Engineer: The target is the bacterial molybdopterin synthase sulfur carrier subunit: MTQLNLLGPAREAAGIGRVEVSGETVGEILDAAAERYGTEFARVLARSQVWVNSEPASRDSRVGPQDEVSVLPPVSGGCAEEPSVRSSIA
The starting nanobody is: EVQLVESGGGLVQAGGSLRLSCAASGFLILFAKAGWYRQAPGKQRVVVASISPSGGTYYPDSVKGRFTISRDNAKNTVYLQMNSLKPEDTAVYYCAKHSSFDPDKIHWGQGTQVTVSS

This is the structural model for those sequences.
Amino acid sequence: MTQLNLLGPAREAAGIGRVEVSGETVGEILDAAAERYGTEFARVLARSQVWVNSEPASRDSRVGPQDEVSVLPPVSGGCAEEPSVRSSIA
Amino acid sequence: EVQLVESGGGLVQAGGSLRLSCAASGFLILFAKAGWYRQAPGKQRVVVASISPSGGTYYPDSVKGRFTISRDNAKNTVYLQMNSLKPEDTAVYYCAKHSSFDPDKIHWGQGTQVTVSS
């Protein structure tokens, strides 16, 4: 089981901010979460950045029980995240 | 609720082509394994194509090189392009979504008839 942290609109859509999910890769974790939390959450997830242990990650990134996967939706309003190369779902 | 609606079936002569479409709702195909199955009368339903969320595809030898599964994530739609059709391809074709939690749980569409005449 790997820790999944859901922030902002992802947390709101899922109704929970921290959950354990089974999977060997980031992609497997995200696919299971999308099925569990429904279509509204899946849409937020589709436009979110994904990090493993505070580093950008891809669907193929391997994960273990000591890792944390974080879903970082785009910031809205007047507060923008610093621009950088972003790994998102794809 | 998960729904899958197939279209594009019909009657075609051997050697011809058809494109099947499967409109999905209640989930995003971006995060789901989807597939096409077929069932001829009196036979078991068998896989003819699948596509993973990462885009990996699978085909049994009986259709490999003739059938192509694809998807359009923006339209939430899965396709099956069927070329060089043979009478033995005659069957009801079903769109399917596989569960990430239970590999034996499959959501099925209503099916669309494909008939290939000689």

Analyst: Every structure and outcome here comes from comparing computationally predicted interfaces, not from measurement.

Engineer: Numbering each chain sequentially, the first trial is F31Y. The binder's Phe31, in CDR1, rests against the target's Asp31, Ala34, Ala42, Leu45 and Ala46. Does the swap favour or disfavour binding?

Analyst: It strongly disfavours predicted binding, and no reliable pose emerges. Tyrosine adds only a hydroxyl, so I infer that this largely nonpolar patch lacks either room or a hydrogen-bond partner for it.

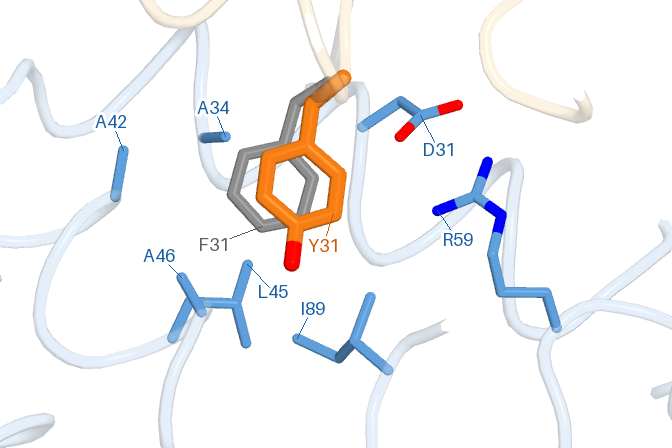
F31Y overlaid on the earlier pose, with the old side chain gray, the new one orange, and target residues including Asp31, Ala34, Ala42, Leu45 and Ala46 blue. The close-ups each come from a single predicted structure, whose polar contacts are dashed; the discussion ignores those that don't recur across predictions.

Engineer: In CDR3, Phe101 lies against the target's Ala32, Glu35 and Arg36. Does F101I raise, lower or preserve binding?

Analyst: It raises predicted binding greatly and becomes the baseline. Ile101 meets the same residues, while the binder's Ser100 gains contact with target Asp31 and loses its side-chain hydrogen bond to Glu35. A compact, branched hydrophobe may fit this helix better than a ring does.

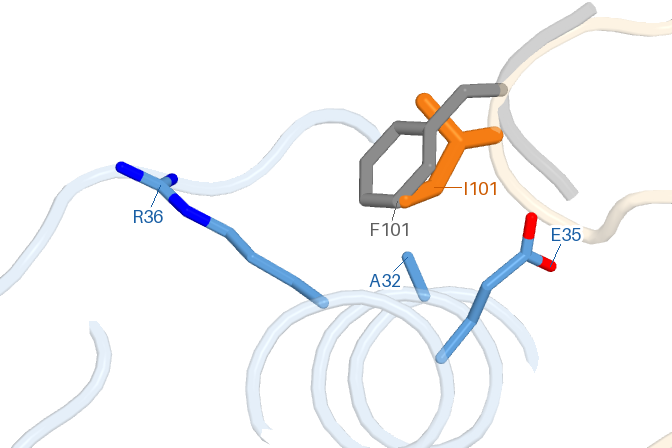
F101I beside target Ala32, Glu35 and Arg36.

Engineer: Ser54, in CDR2, hydrogen-bonds to Arg59 in a target loop. Should I prioritize S54Y when choosing which binders to make?

Analyst: No, deprioritize it; predicted binding falls sharply. The binder cannot be placed with confidence, perhaps because the ring is too bulky where serine makes a close polar contact.

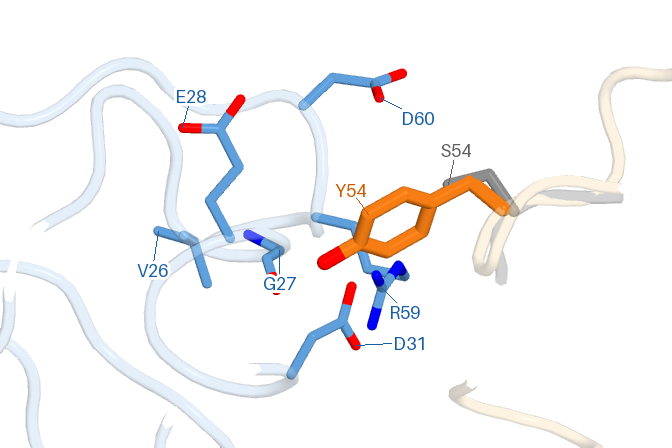
S54Y overlaid on the earlier pose, near target Asp31, Arg59 and Asp60.

Engineer: F31V returns to the binder's Phe31, on the patch around target Ala34, Ala42 and Leu45. Is it expected to increase affinity?

Analyst: No; a large decrease is expected, with no dependable pose. Valine is nonpolar too, but probably too short to span the surface that the ring covers.

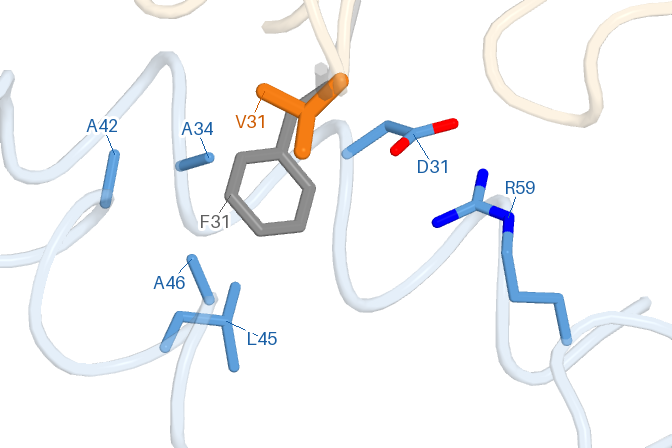
F31V overlaid on the earlier pose, facing target Asp31, Ala34, Ala42, Leu45 and Ala46.

Engineer: Gly26, in CDR1, only grazes the target's Thr39 in the baseline. Should G26Q go into the affinity-maturation round?

Analyst: No; it seems to undermine modelled binding severely, leaving the pose uncertain. So faint a contact doesn't explain that. Glycine may allow a backbone shape that CDR1 needs.

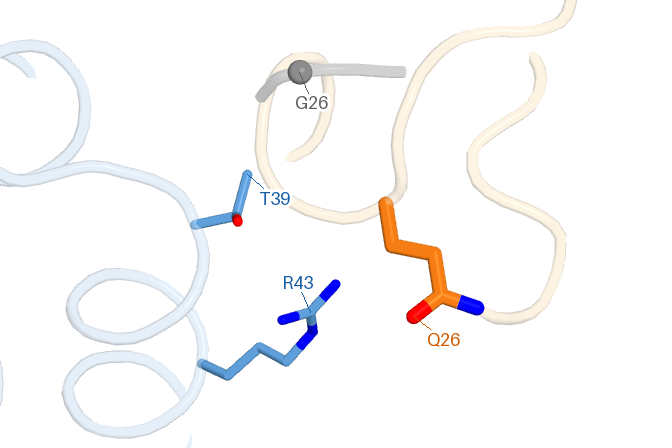
G26Q overlaid on the earlier pose, near target Thr39 and Arg43.

Engineer: Ser100, in CDR3, touches target Asp31 and makes a backbone hydrogen bond to Glu35. What happens to binding when the binder carries S100T?

Analyst: Predicted binding deteriorates, so serine stays. Thr100 keeps both contacts and adds target Ala32, and the binder's Ile101 gains a backbone hydrogen bond to Glu35. Those gains don't account for the decline, though a branched side chain may sit awkwardly so near the helix.

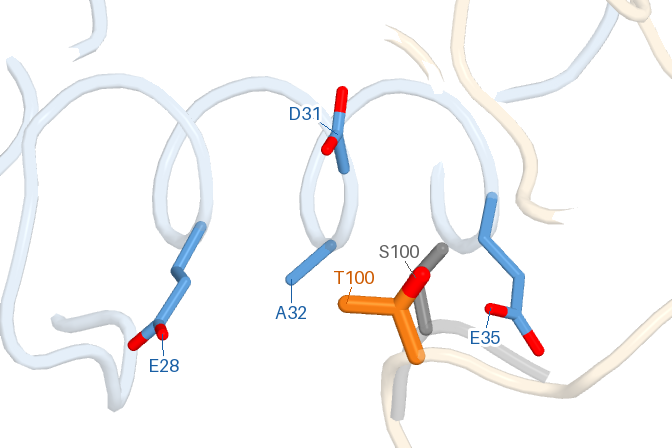
S100T beside target Glu28, Asp31, Ala32 and Glu35.

Engineer: F31R replaces the binder's ring lying on target Asp31 and the neighbouring alanines and leucine. Does it favour or disfavour binding?

Analyst: It heavily disfavours binding in the prediction, which gives no trustworthy pose. Arginine could in principle pair with the aspartate, but burying its charge on a mostly nonpolar surface probably costs too much. Taken with tyrosine and valine, this suggests that both the shape and the nonpolar character of phenylalanine matter.

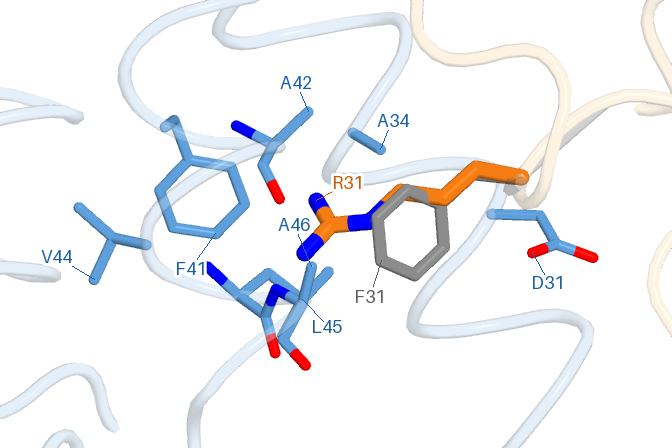
F31R overlaid on the earlier pose, among target residues including Asp31, Ala34, Ala42 and Leu45.

Engineer: Ser99, in CDR3, hydrogen-bonds to the target's Glu35. Does S99G raise, lower or preserve binding?

Analyst: It lowers computed binding steeply, and the docking is unresolved. Glycine removes the hydroxyl that serves the carboxylate and may also loosen the loop; either could be responsible.

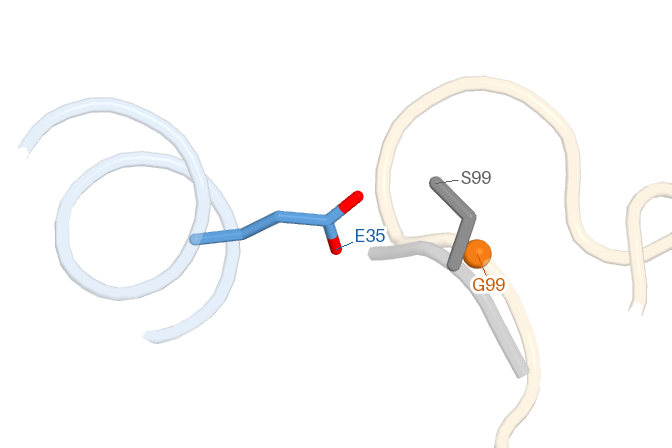
S99G overlaid on the earlier pose, next to target Glu35.

Engineer: S54D puts an acid in place of the binder's serine that hydrogen-bonds to target Arg59. Should I prioritize it?

Analyst: Yes, prioritize it; predicted binding rises, and S54D joins F101I in the baseline. Asp54 loses the hydrogen bond and only brushes Arg59, so the contacts don't explain the gain. Longer-range attraction to the arginine is possible, but no salt bridge appears.

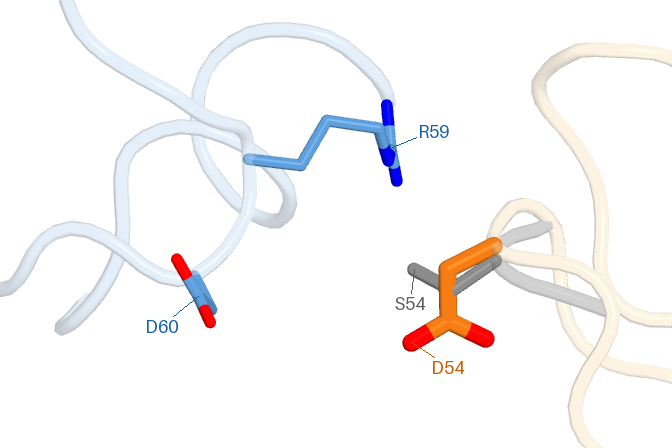
S54D beside target Arg59 and Asp60.

Engineer: Leu28, in CDR1, leans on target Ala42 and Arg43. The binder's Ser100 now touches target Asp31 and Glu35, keeping its backbone bond to the latter. Is L28G+S100W expected to increase affinity?

Analyst: No; a large decrease is expected, and no convincing complex forms. Glycine gives up the leucine's packing, while tryptophan may crowd the helix. This trial can't separate the two effects.

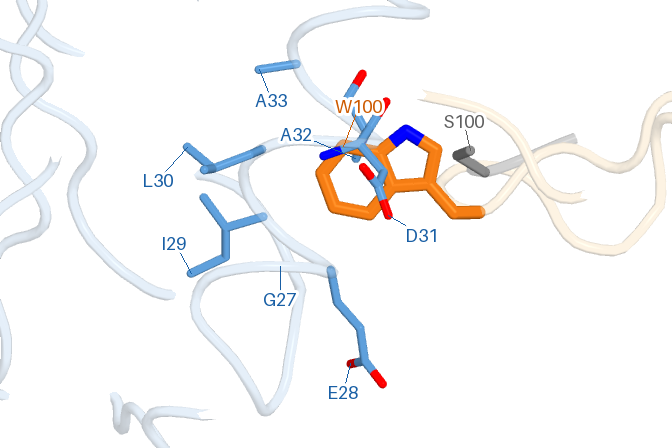
S100W overlaid on the earlier pose, by target residues Gly27 through Ala33.

Engineer: Pro53, in CDR2, sits against target Asp31, and the binder's Ser100 contacts that aspartate and Glu35. Should P53S+S100A go into the maturation round?

Analyst: Yes; the pair seems to boost modelled binding, and both swaps enter the baseline. Ser53 hydrogen-bonds to target Asp31 and Arg59, while Ala100 keeps the Asp31 contact and the backbone bond to Glu35. The binder's Asp54 also ends up near target Asp60, a like charge. Serine plausibly suits the charged surface better than proline, and position 100 appears able to do without a hydroxyl, but neither swap can be credited alone.

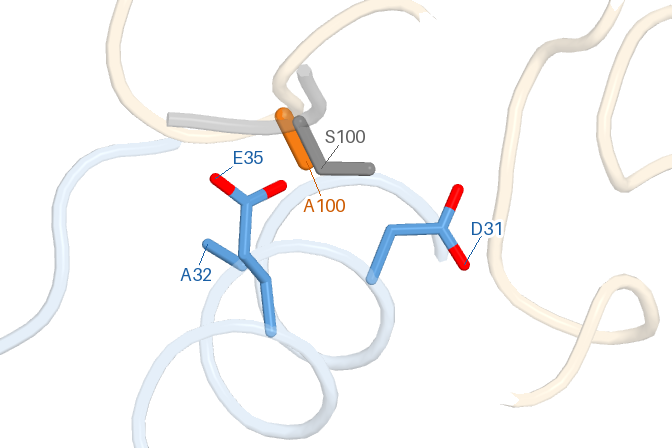
S100A beside target Asp31, Ala32 and Glu35.

Engineer: The binder's Leu28 still rests on target Ala42 and Arg43. What happens to binding with L28F?

Analyst: It is predicted to deteriorate badly, with no clear placement of the binder. Both residues are hydrophobic, so the likelier problem is fitting a larger, flat ring against this stretch of helix.

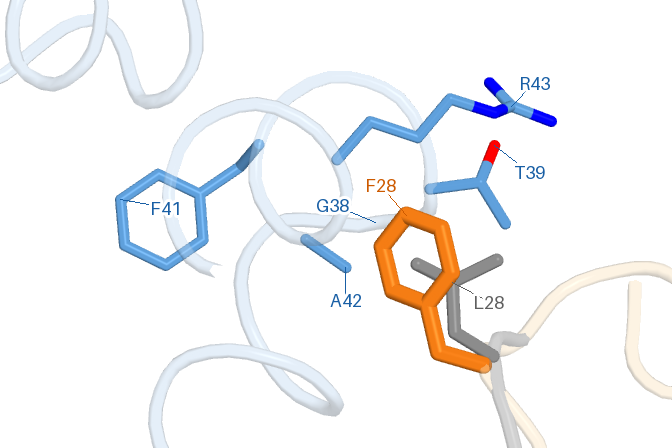
L28F overlaid on the earlier pose, near target Thr39, Ala42 and Arg43.

Engineer: The binder's Ser53 hydrogen-bonds to target Asp31 and Arg59, and its Ser99 to target Glu35. Does S53Y+S99V favour or disfavour binding?

Analyst: It strongly disfavours predicted binding, and the pose is too doubtful to read. Valine's side chain cannot hydrogen-bond, and tyrosine holds its hydroxyl much farther out. Either swap, or both, could disrupt these short polar links.

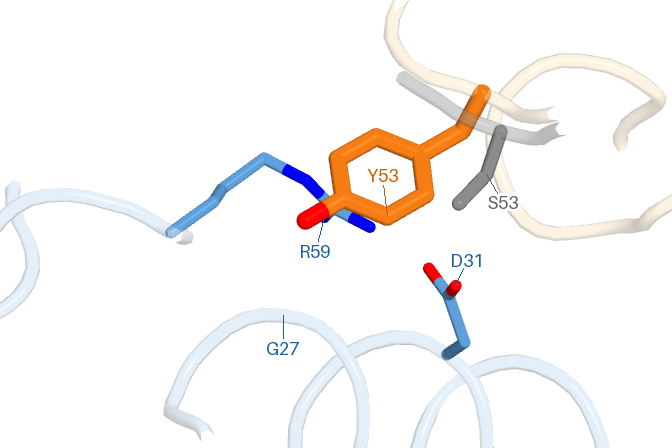
S53Y overlaid on the earlier pose, near target Gly27, Asp31 and Arg59.

Engineer: The binder's Ala100 touches target Asp31 and has the backbone bond to Glu35. Does A100K raise, lower or preserve binding?

Analyst: It lowers predicted binding by a wide margin. Lys100 keeps both contacts and even forms a salt bridge with Asp31, but the binder's Ile101 loses contact with target Ala32. The long side chain may disturb its neighbour's packing by more than the charge pair repays. Like threonine, it points to limited room here.

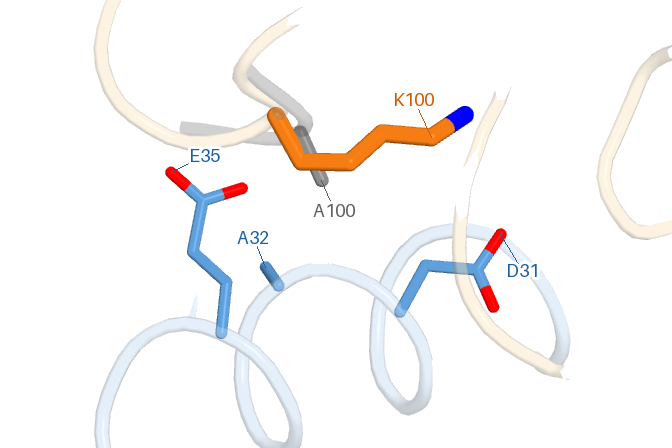
A100K beside target Asp31, Ala32 and Glu35.

Engineer: The binder's Asp54 lies close to target Asp60, both negatively charged. Should I prioritize D54N?

Analyst: No particular reason; predicted binding is about unchanged, so the baseline keeps aspartate. Asn54 hydrogen-bonds to target Arg59 and Asp60, and the binder's Ala100 picks up target Ala32, yet these contacts bring no clear benefit. The negative charge seems dispensable, and the shape that aspartate and asparagine share may matter more.

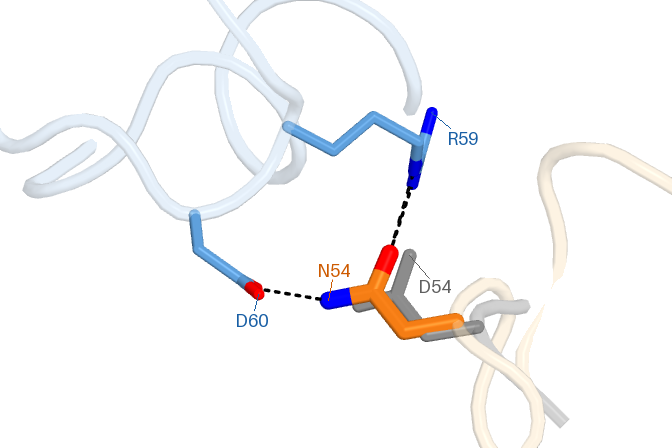
D54N beside target Arg59 and Asp60.

Engineer: The binder's Ile101 nestles against target Ala32, Glu35 and Arg36. Is I101R expected to increase affinity?

Analyst: No; a large decrease is expected, without a credible pose. Although Glu35 and Arg36 are charged, isoleucine probably uses their hydrocarbon stems. Arginine would suit that packing poorly and might be repelled by Arg36.

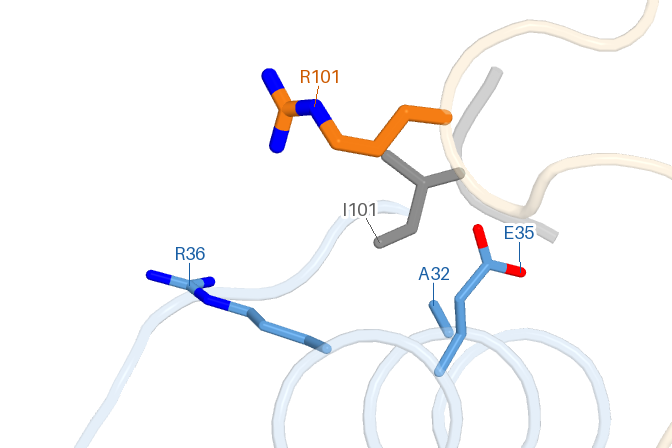
I101R overlaid on the earlier pose, facing target Ala32, Glu35 and Arg36.

Engineer: Phe27, in CDR1, makes only glancing contact with target Thr39, while the binder's Ser53 bonds to target Asp31 and Arg59. Should F27M+S53G go into the maturation round?

Analyst: No; the pair seems to undermine computed binding severely, and the binder's position is unsettled. Glycine removes the hydrogen-bonding hydroxyl, and Phe27 may help shape CDR1 from within. How the loss divides between them is unknown.

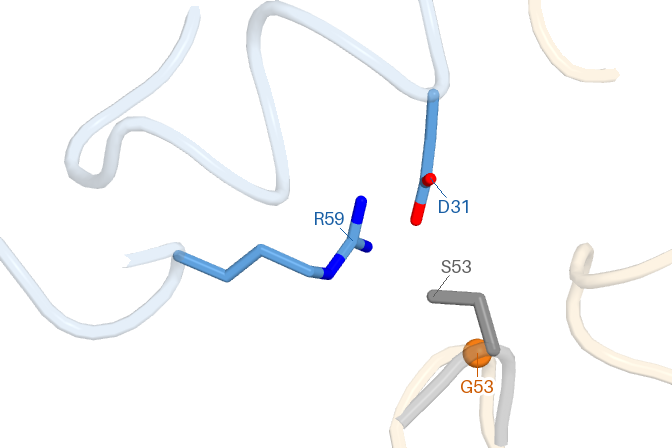
S53G overlaid on the earlier pose, near target Asp31 and Arg59.

Engineer: Which design comes out best overall?

Analyst: The one carrying P53S+S54D+S100A+F101I. It is predicted to bind far better than the start, with a confidently modelled interface. Its sequence is: EVQLVESGGGLVQAGGSLRLSCAASGFLILFAKAGWYRQAPGKQRVVVASISSDGGTYYPDSVKGRFTISRDNAKNTVYLQMNSLKPEDTAVYYCAKHSAIDPDKIHWGQGTQVTVSS

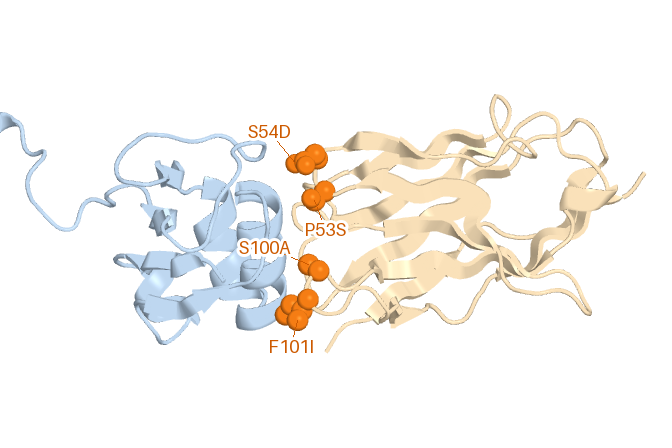
The whole final complex, with the target pale blue, the binder pale orange and the side chains that differ from the start as orange spheres.

Engineer: What does this target want from a binder?

Analyst: The predictions favour closely fitted nonpolar side chains on its helices. The binder's Phe31 covers the patch around target Ala34, Ala42, Leu45 and Ala46, flanked by Leu28 on target Ala42 and Arg43 and by Leu30 on target Ala46. At binder position 101, isoleucine suits target Ala32, Glu35 and Arg36 far better than phenylalanine or arginine.

Around that packing, they favour polar partners for the target's charges. Its Glu35 is held by a salt bridge from the binder's Lys97, a hydrogen bond from Ser99 and a backbone bond from position 100, which does best when small. Lys97 and Leu30 are never varied, so their roles rest on modelled contacts alone. In CDR2, the favoured arrangement has serine at 53, linking target Asp31 and Arg59, and aspartate or asparagine at 54.

The predictions argue against replacing the binder's Gly26, Phe31 or Ser99, putting aromatic rings at 28 or 54, enlarging position 100, or adding positive charge at 31, 100 or 101 merely because a target acid is nearby.